Reshaping a minibinder against a Bacteroidota LysM domain-containing protein

The starting design was a 90-residue minibinder that laid its second and third helices against a LysM domain-containing protein from Bacteroidota. The structures and binding effects described here may be plausible, but all were computed and none measured.

Target sequence, possibly one domain of the full protein: MKINQFFKTNALAIAAIIFAGTTMSFKLAEKKAAPQDFYYNSSDISPNAFHNVANWNTTMPTDCSTEEPVRPCKVTVPEGSTLSSVLGSKTNSQVLAISQGYRPAP

Starting binder: SAAAAARRRGRPTAADRRLFEMIVLYYRRMRRSGRLTREITRELAEDLIEMFEEGAIGEDEREEAFEILRDAMRRGALTREAQRFVLALQ

Predicted complex (target, then binder):
């Protein structure tokens, strides 16, 4: 993961500063052996709120349904990926389009 | 890519159609509930404009897409460039 994205996308940033122990641990800690579910646990519905990883955690809400697409319910992060890379810079509609279920207005 | 090849043949991908569907449902829900701010409208309109530029809007979807874009213009939600793009498409 950091292997390929490391080589291609961030050569300049990495060349500038290397805090070897902690940065390596950070890279490895984000790898997942199996897919993992994350849930949108924020009342924020402003533009770009849904790609903000700080609004997501692993606690399943009780109000998810297939109706009322106001907030996302769940996104599944595939093996070898991260929530940050799955969400990227997607707009709210783009996050809703990849989400499983929805949450009503706060 | 496979998506770009499909779009060059004039057909949205399945992912394109799902995104368009979600934009419409989100727009309608937010409008119906009185939560459709200028900022949310602009984000939706920018998604639609990008989809038009990529060939991701089907012929059957164009009228509904334009309805949303015209509403965005009425709300003052479009940038000057976006307004020119929408007017040129109509």
């Amino acid at each position: 993961m950091k292997i390929n994205q490391f080589f291609k996308t961030n050569a300049l940033a990495i060349a500038a500063i290397i805090f070897a122990g902690t940065t390596m641990s950070f890279k490895l800690a984000e790898k997942k052996a199996a897919p993992q579910d994350f849930y949108y646990n924020s009342s924020d519905i402003s533009p770009n709120a849904f790609h903000n990883v700080a609004n997501w955690n692993t606690t399943m809400p009780t109000d998810c349904s297939t109706e009322e697409p106001v907030r996302p319910c769940k996104v599944t992060v595939p093996e070898g990926s991260t929530l940050s890379s799955v969400l990227g810079s997607k707009t709210n509609s783009q996050v809703l389009a990849i989400s499983q279920g929805y949450r009503p207005a706060p | 890519s496979a998506a770009a090849a499909a779009r060059r043949r004039g057909r949205p991908t399945a992912a394109d159609r799902r995104l368009f569907e979600m934009i419409v449902l989100y727009y309608r829900r937010m409008r119906r509930s009185g939560r459709l701010t200028r900022e949310i409208t602009r984000e939706l309109a920018e998604d639609l404009i990008e989809m038009f530029e990529e060939g991701a809007i089907g012929e059957d979807e164009r009228e509904e897409a334009f309805e949303i874009l015209r509403d965005a213009m009425r709300r003052g939600a479009l940038t000057r460039e976006a307004q020119r793009f929408v007017l040129a498409l109509q």

On binder helix 2, Arg18, Leu19, Met22 and Tyr26 lined the target helix spanning Asn92 to Ala97, while Arg29 and Met30 reached the target's loops. The binder's Arg35 lay against target Ile45 and Ala105. On helix 3, Glu39, Ile40 and Glu43 gathered around target Pro47, and the binder's Asp47 hydrogen-bonded to target Thr91. Each variant was built on and compared with the best design so far, called the template. All substitutions were in the binder.

1. Met22 to Glu with Arg35 to Tyr was predicted to be harmless but no improvement, so the template stayed. Glu22 kept methionine's contacts with target Leu96, Ala97 and Tyr102 and added a hydrogen bond to Tyr102. Tyr35 covered the same target residues as the arginine. The new bond may have offset the cost of placing a charge on a largely nonpolar patch.

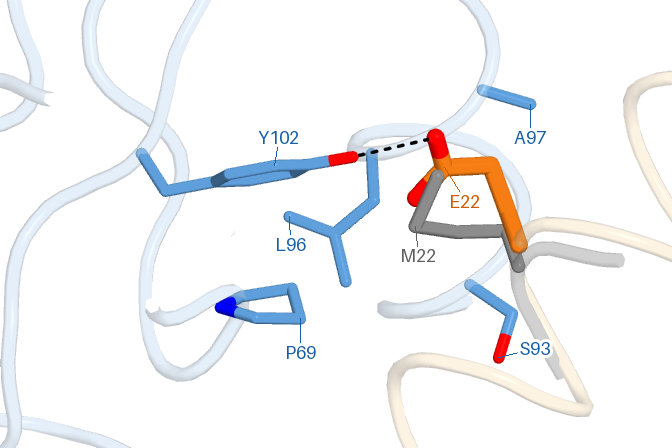
Met22 to Glu near target Leu96, Ala97 and Tyr102, with the old side chain gray, the new one orange and target residues blue. The close-ups each come from a single predicted structure, whose polar contacts are dashed; the text follows the consensus of the predictions, so the two can differ.

2. Met30 to Leu was predicted to be very helpful and became the template. The methionine had rested on target Ile45, whereas leucine settled against target Val70. The binder's Arg29 also gained a salt bridge to target Glu68. Leucine is similarly greasy but shorter and less flexible, which may have seated the helix better along this loop.

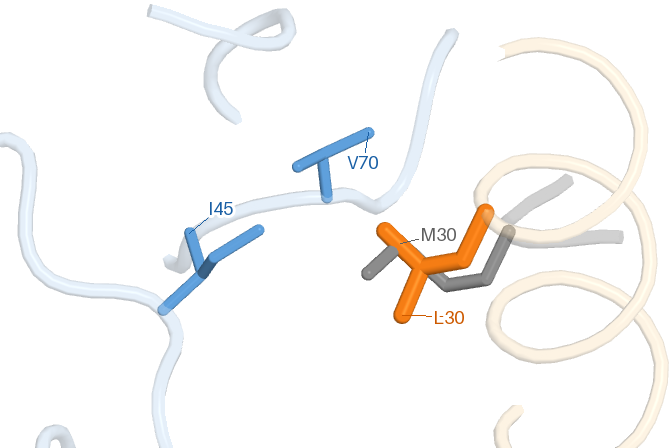
Met30 to Leu, with target Ile45 and Val70.

3. Asp47 to Thr was predicted to be very harmful and was dropped. Aspartate had both touched and hydrogen-bonded to target Thr91, and without it the binder could not be placed reliably. Threonine's neutral hydroxyl probably could not stand in for a carboxylate, a stronger hydrogen-bond acceptor.

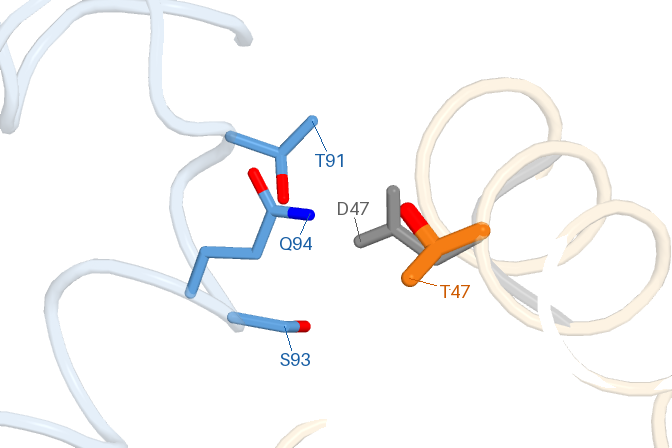
Asp47 to Thr, overlaid on the template's pose beside target Thr91, Ser93 and Gln94.

4. Pairing Arg29 to Tyr with Asp47 to Thr was also very harmful in the prediction, and neither was kept. Tyrosine lacked the charge for the salt bridge to target Glu68, and no dependable binding mode emerged. Since Thr47 had been damaging alone, this said little about position 29.

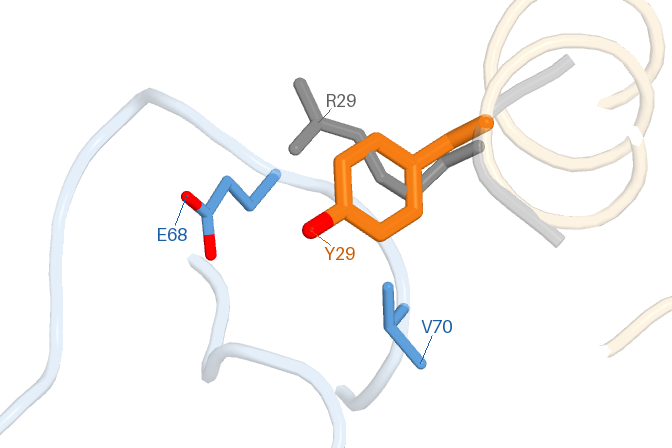
Arg29 to Tyr, with target Glu68 and Val70.

5. Leu25 to Met was predicted to be harmful, so leucine stayed. Methionine made fuller contact with target Pro69, which leucine had only grazed, but the binder's Arg18 lost its packing and backbone hydrogen bond at target Ala97. That loss may have outweighed the gain.

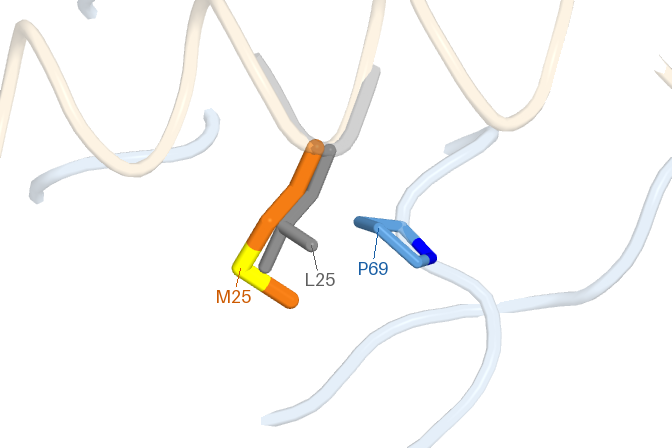
Leu25 to Met beside target Pro69.

6. Leu25 to Arg with Asp71 to Glu was predicted to be helpful, and both entered the template. Arginine lay along target Pro69 and hydrogen-bonded to the backbone of target Thr66, as suits a long side chain tipped with donors. Position 71, on binder helix 4, had no lasting target contact before or after. Arg25 was thus the likelier contributor, though the two were not separated.

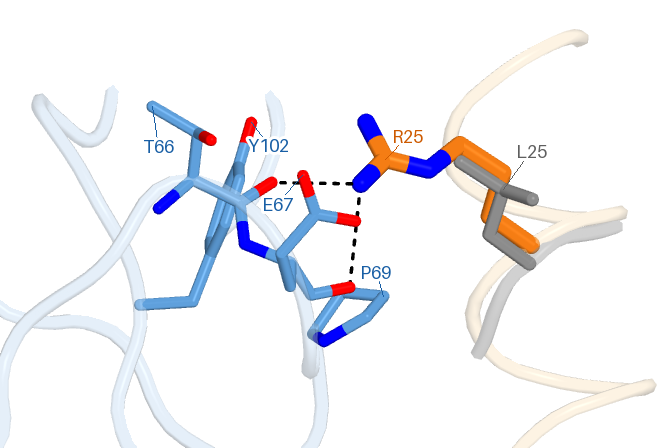
Leu25 to Arg, with target Thr66, Glu67 and Pro69.

7. For Ile23 to Leu with Asp47 to Asn, the predicted effect was very harmful, and the pair was discarded. Either residue at 23 only brushed target Ser93. Asn47 bonded to target Ser93 instead of Thr91, while the binder's Leu19 shifted to target Ala97 and its Tyr26 lost a hydrogen bond to target Asn92. Losing the carboxylate may have unsettled the wider interface, despite asparagine's similar shape.

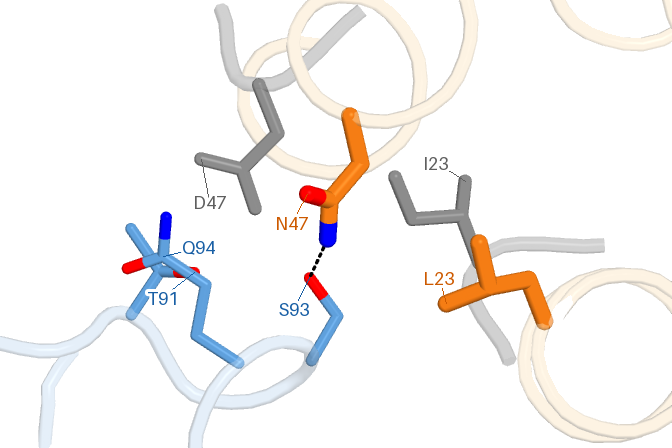
Asp47 to Asn and Ile23 to Leu, with target Thr91, Ser93 and Gln94.

8. Leu19 to His was predicted to be harmless, leaving the template as it was. Histidine kept the contacts with target Ser93 and Gln94, and both it and the binder's Asp47 gained hydrogen bonds to that serine. The binder's Glu43, however, lost its bond to the backbone of target Asn92. Extra hydrogen bonds often add little because they replace bonds to water.

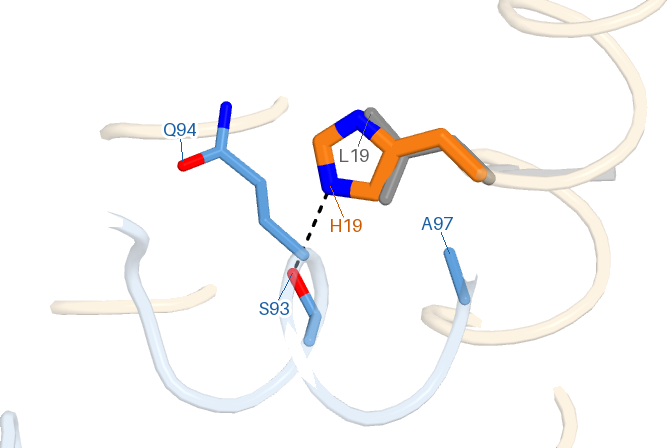
Leu19 to His near target Ser93, Gln94 and Ala97.

9. Met22 to Trp and Ile40 to Phe were together predicted to be very harmful and were set aside. The old side chains had rested on target Leu96, Ala97 and Tyr102, and on target Pro47, respectively. The variant had no trustworthy placement. Crowding by one or both rings was a plausible cause.

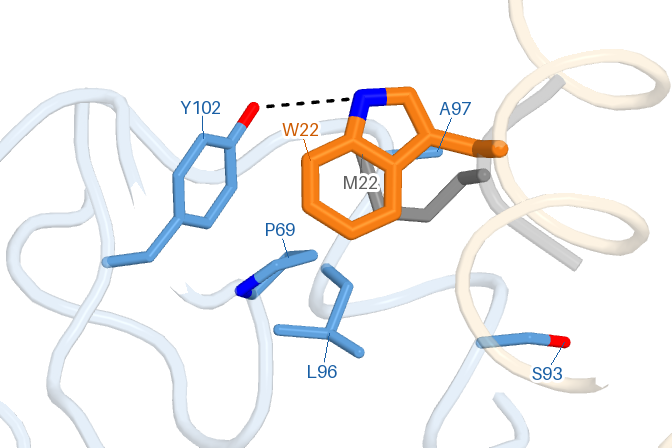
Met22 to Trp, with target Leu96, Ala97 and Tyr102.

10. Met22 to Arg with Glu39 to His was likewise predicted to be very harmful and was not kept. The binder's position became uncertain, so new contacts could not be read. Arginine may have been too long for the patch around target Leu96, which had accepted glutamate, but replacing the residue against target Pro47 could also have mattered.

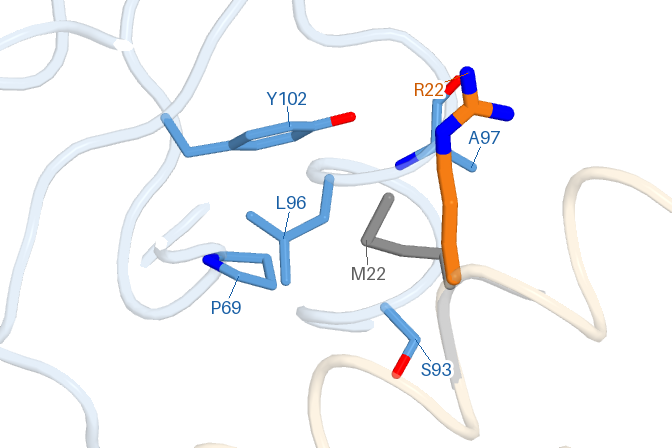
Met22 to Arg, overlaid on the template's pose near target Leu96, Ala97 and Tyr102.

11. Arg18 to Tyr, predicted to be very harmful, was rejected. In this template the arginine only skimmed target Ala97. Tyrosine found no stable partner, and the binder sat differently on the target. The local contacts did not explain so large an effect.

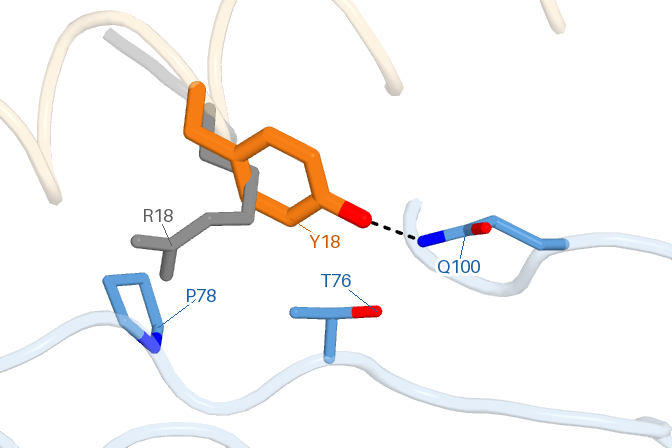
Arg18 to Tyr, with the template overlaid on the variant's pose near target Thr76, Pro78 and Gln100.

12. Arg25 to Val was predicted to be very harmful, so arginine remained. Valine still met target Pro69, but its side chain could not bond to the backbone of target Thr66. That loss may have contributed, as may an awkward fit of the branched side chain against the loop.

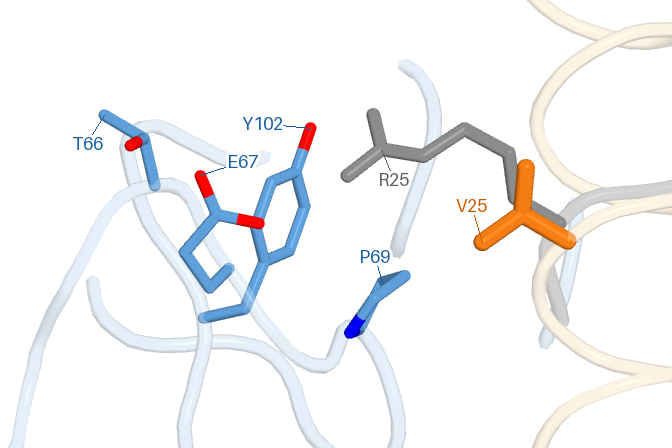
Arg25 to Val beside target Thr66, Glu67 and Pro69.

13. Tyr26 to His with Arg29 to Ala was predicted to be helpful and gave a new template. His26 kept contact with target Val70 and Leu96, added target Phe50, and moved its hydrogen bond from target Asn92 to the backbone of Pro69. Ala29 still touched target Glu68 and Pro69, while the binder's Arg32 took over the salt bridge to Glu68. Binder Met22 and Ile40 picked up target Pro69 and Ile45, respectively, although binder Leu30 left target Val70. The smaller pair may have allowed a closer fit, but neither could be credited alone.

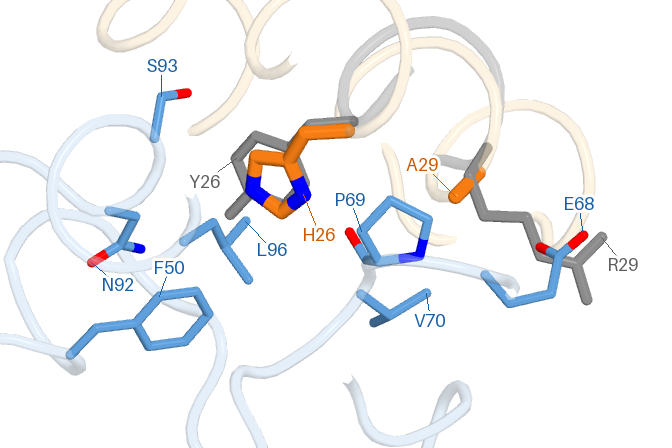
Tyr26 to His and Arg29 to Ala, with target Phe50, Glu68, Pro69, Val70, Asn92 and Leu96.

14. Combining Arg35 to Met with Asp47 to Tyr had a very harmful predicted effect, and the template held. Methionine could not replace arginine's hydrogen bond to the backbone of target Pro106, and a bulky ring replaced the carboxylate that had bonded to target Thr91. No reliable complex emerged, echoing the earlier trouble at binder position 47.

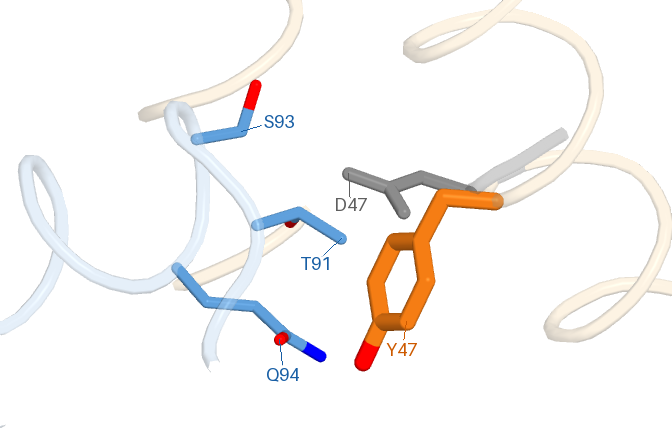
Asp47 to Tyr, overlaid on the template's pose near target Thr91, Ser93 and Gln94.

15. Arg25 to Phe with Asp47 to Gln was predicted to be very harmful and went no further. The side chains that had bonded to target Thr66 and Thr91 were both gone, and the binding mode was unresolved. Losing the aspartate might have been enough, leaving phenylalanine's share unknown.

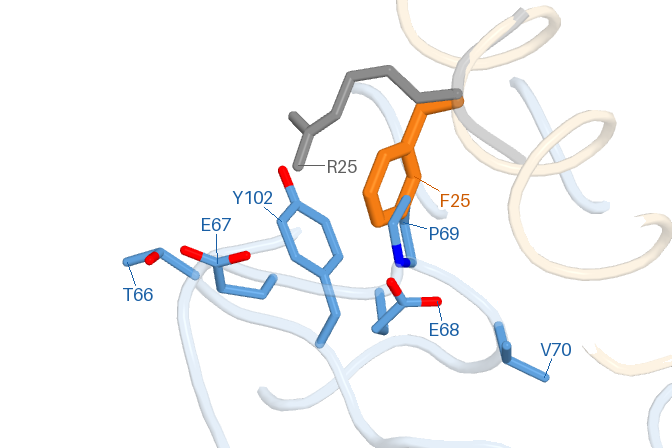
Arg25 to Phe, overlaid on the template's pose near target Thr66, Glu68 and Pro69.

16. Arg25 to Gly with Arg32 to His was predicted to be harmless, though it did not displace the template. Gly25 lost the bond to target Thr66 and hardly reached target Pro69, and His32 gave up the salt bridge to target Glu68. Binder Met22 also left Pro69. In possible compensation, binder Arg18, Leu30 and Arg35 gained packing against target Ala97, Val70 and Pro106, respectively. The Thr66 bond therefore seemed dispensable in this setting.

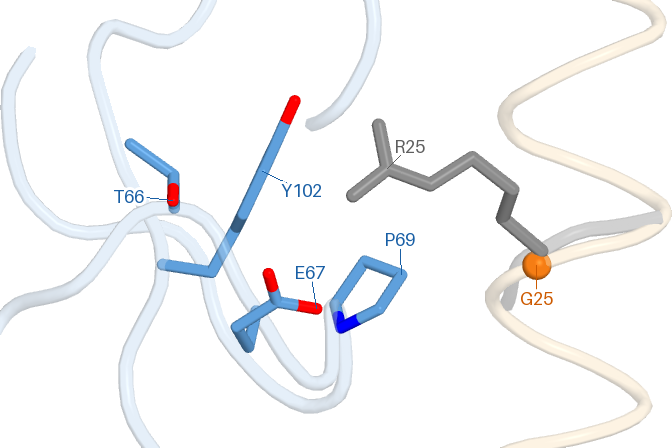
Arg25 to Gly, with target Thr66, Glu67 and Pro69.

The best design was variant 13, predicted to be far better than the start, with a confidently modelled interface. It carried Leu25 to Arg, Tyr26 to His, Arg29 to Ala, Met30 to Leu and Asp71 to Glu.

Final binder: SAAAAARRRGRPTAADRRLFEMIVRHYRALRRSGRLTREITRELAEDLIEMFEEGAIGEDEREEAFEILREAMRRGALTREAQRFVLALQ

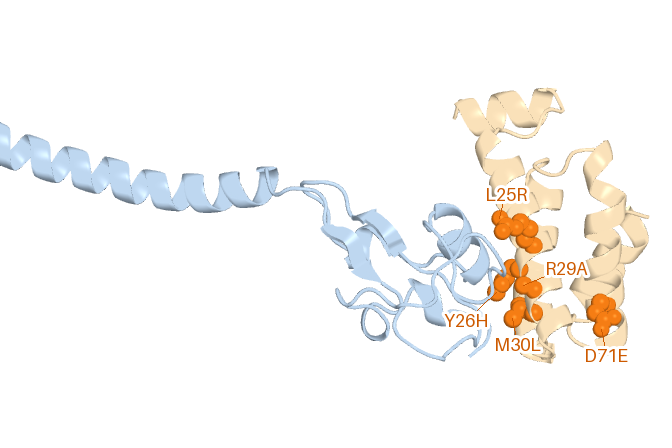
The final complex, with the target pale blue, the binder pale orange and side chains that differ from the start as orange spheres.

For this target, the predictions favored a helix 3 with aspartate at 47, bonded to target Thr91. Every variant lacking it fared far worse, although only threonine was tried alone. Nearby, binder Glu43 bonded to target Asn48 and Asn92, though its importance went untested. In the binder's loop, Arg35 covered target Ile45 and Ala105, as tyrosine also could.

On helix 2, the predictions favored Leu30, the clearest single gain, and Met22 against target Leu96, Ala97 and Tyr102. They preferred the compact pair His26 and Ala29 beside the target loop from Thr66 to Val70. Binder Arg25 and Arg32 supplied polar contacts to that loop, though glycine and histidine together were tolerated. The predictions argued against valine or methionine at 25 and tyrosine at 18 and, less certainly because they came with other substitutions, against tryptophan or arginine at 22.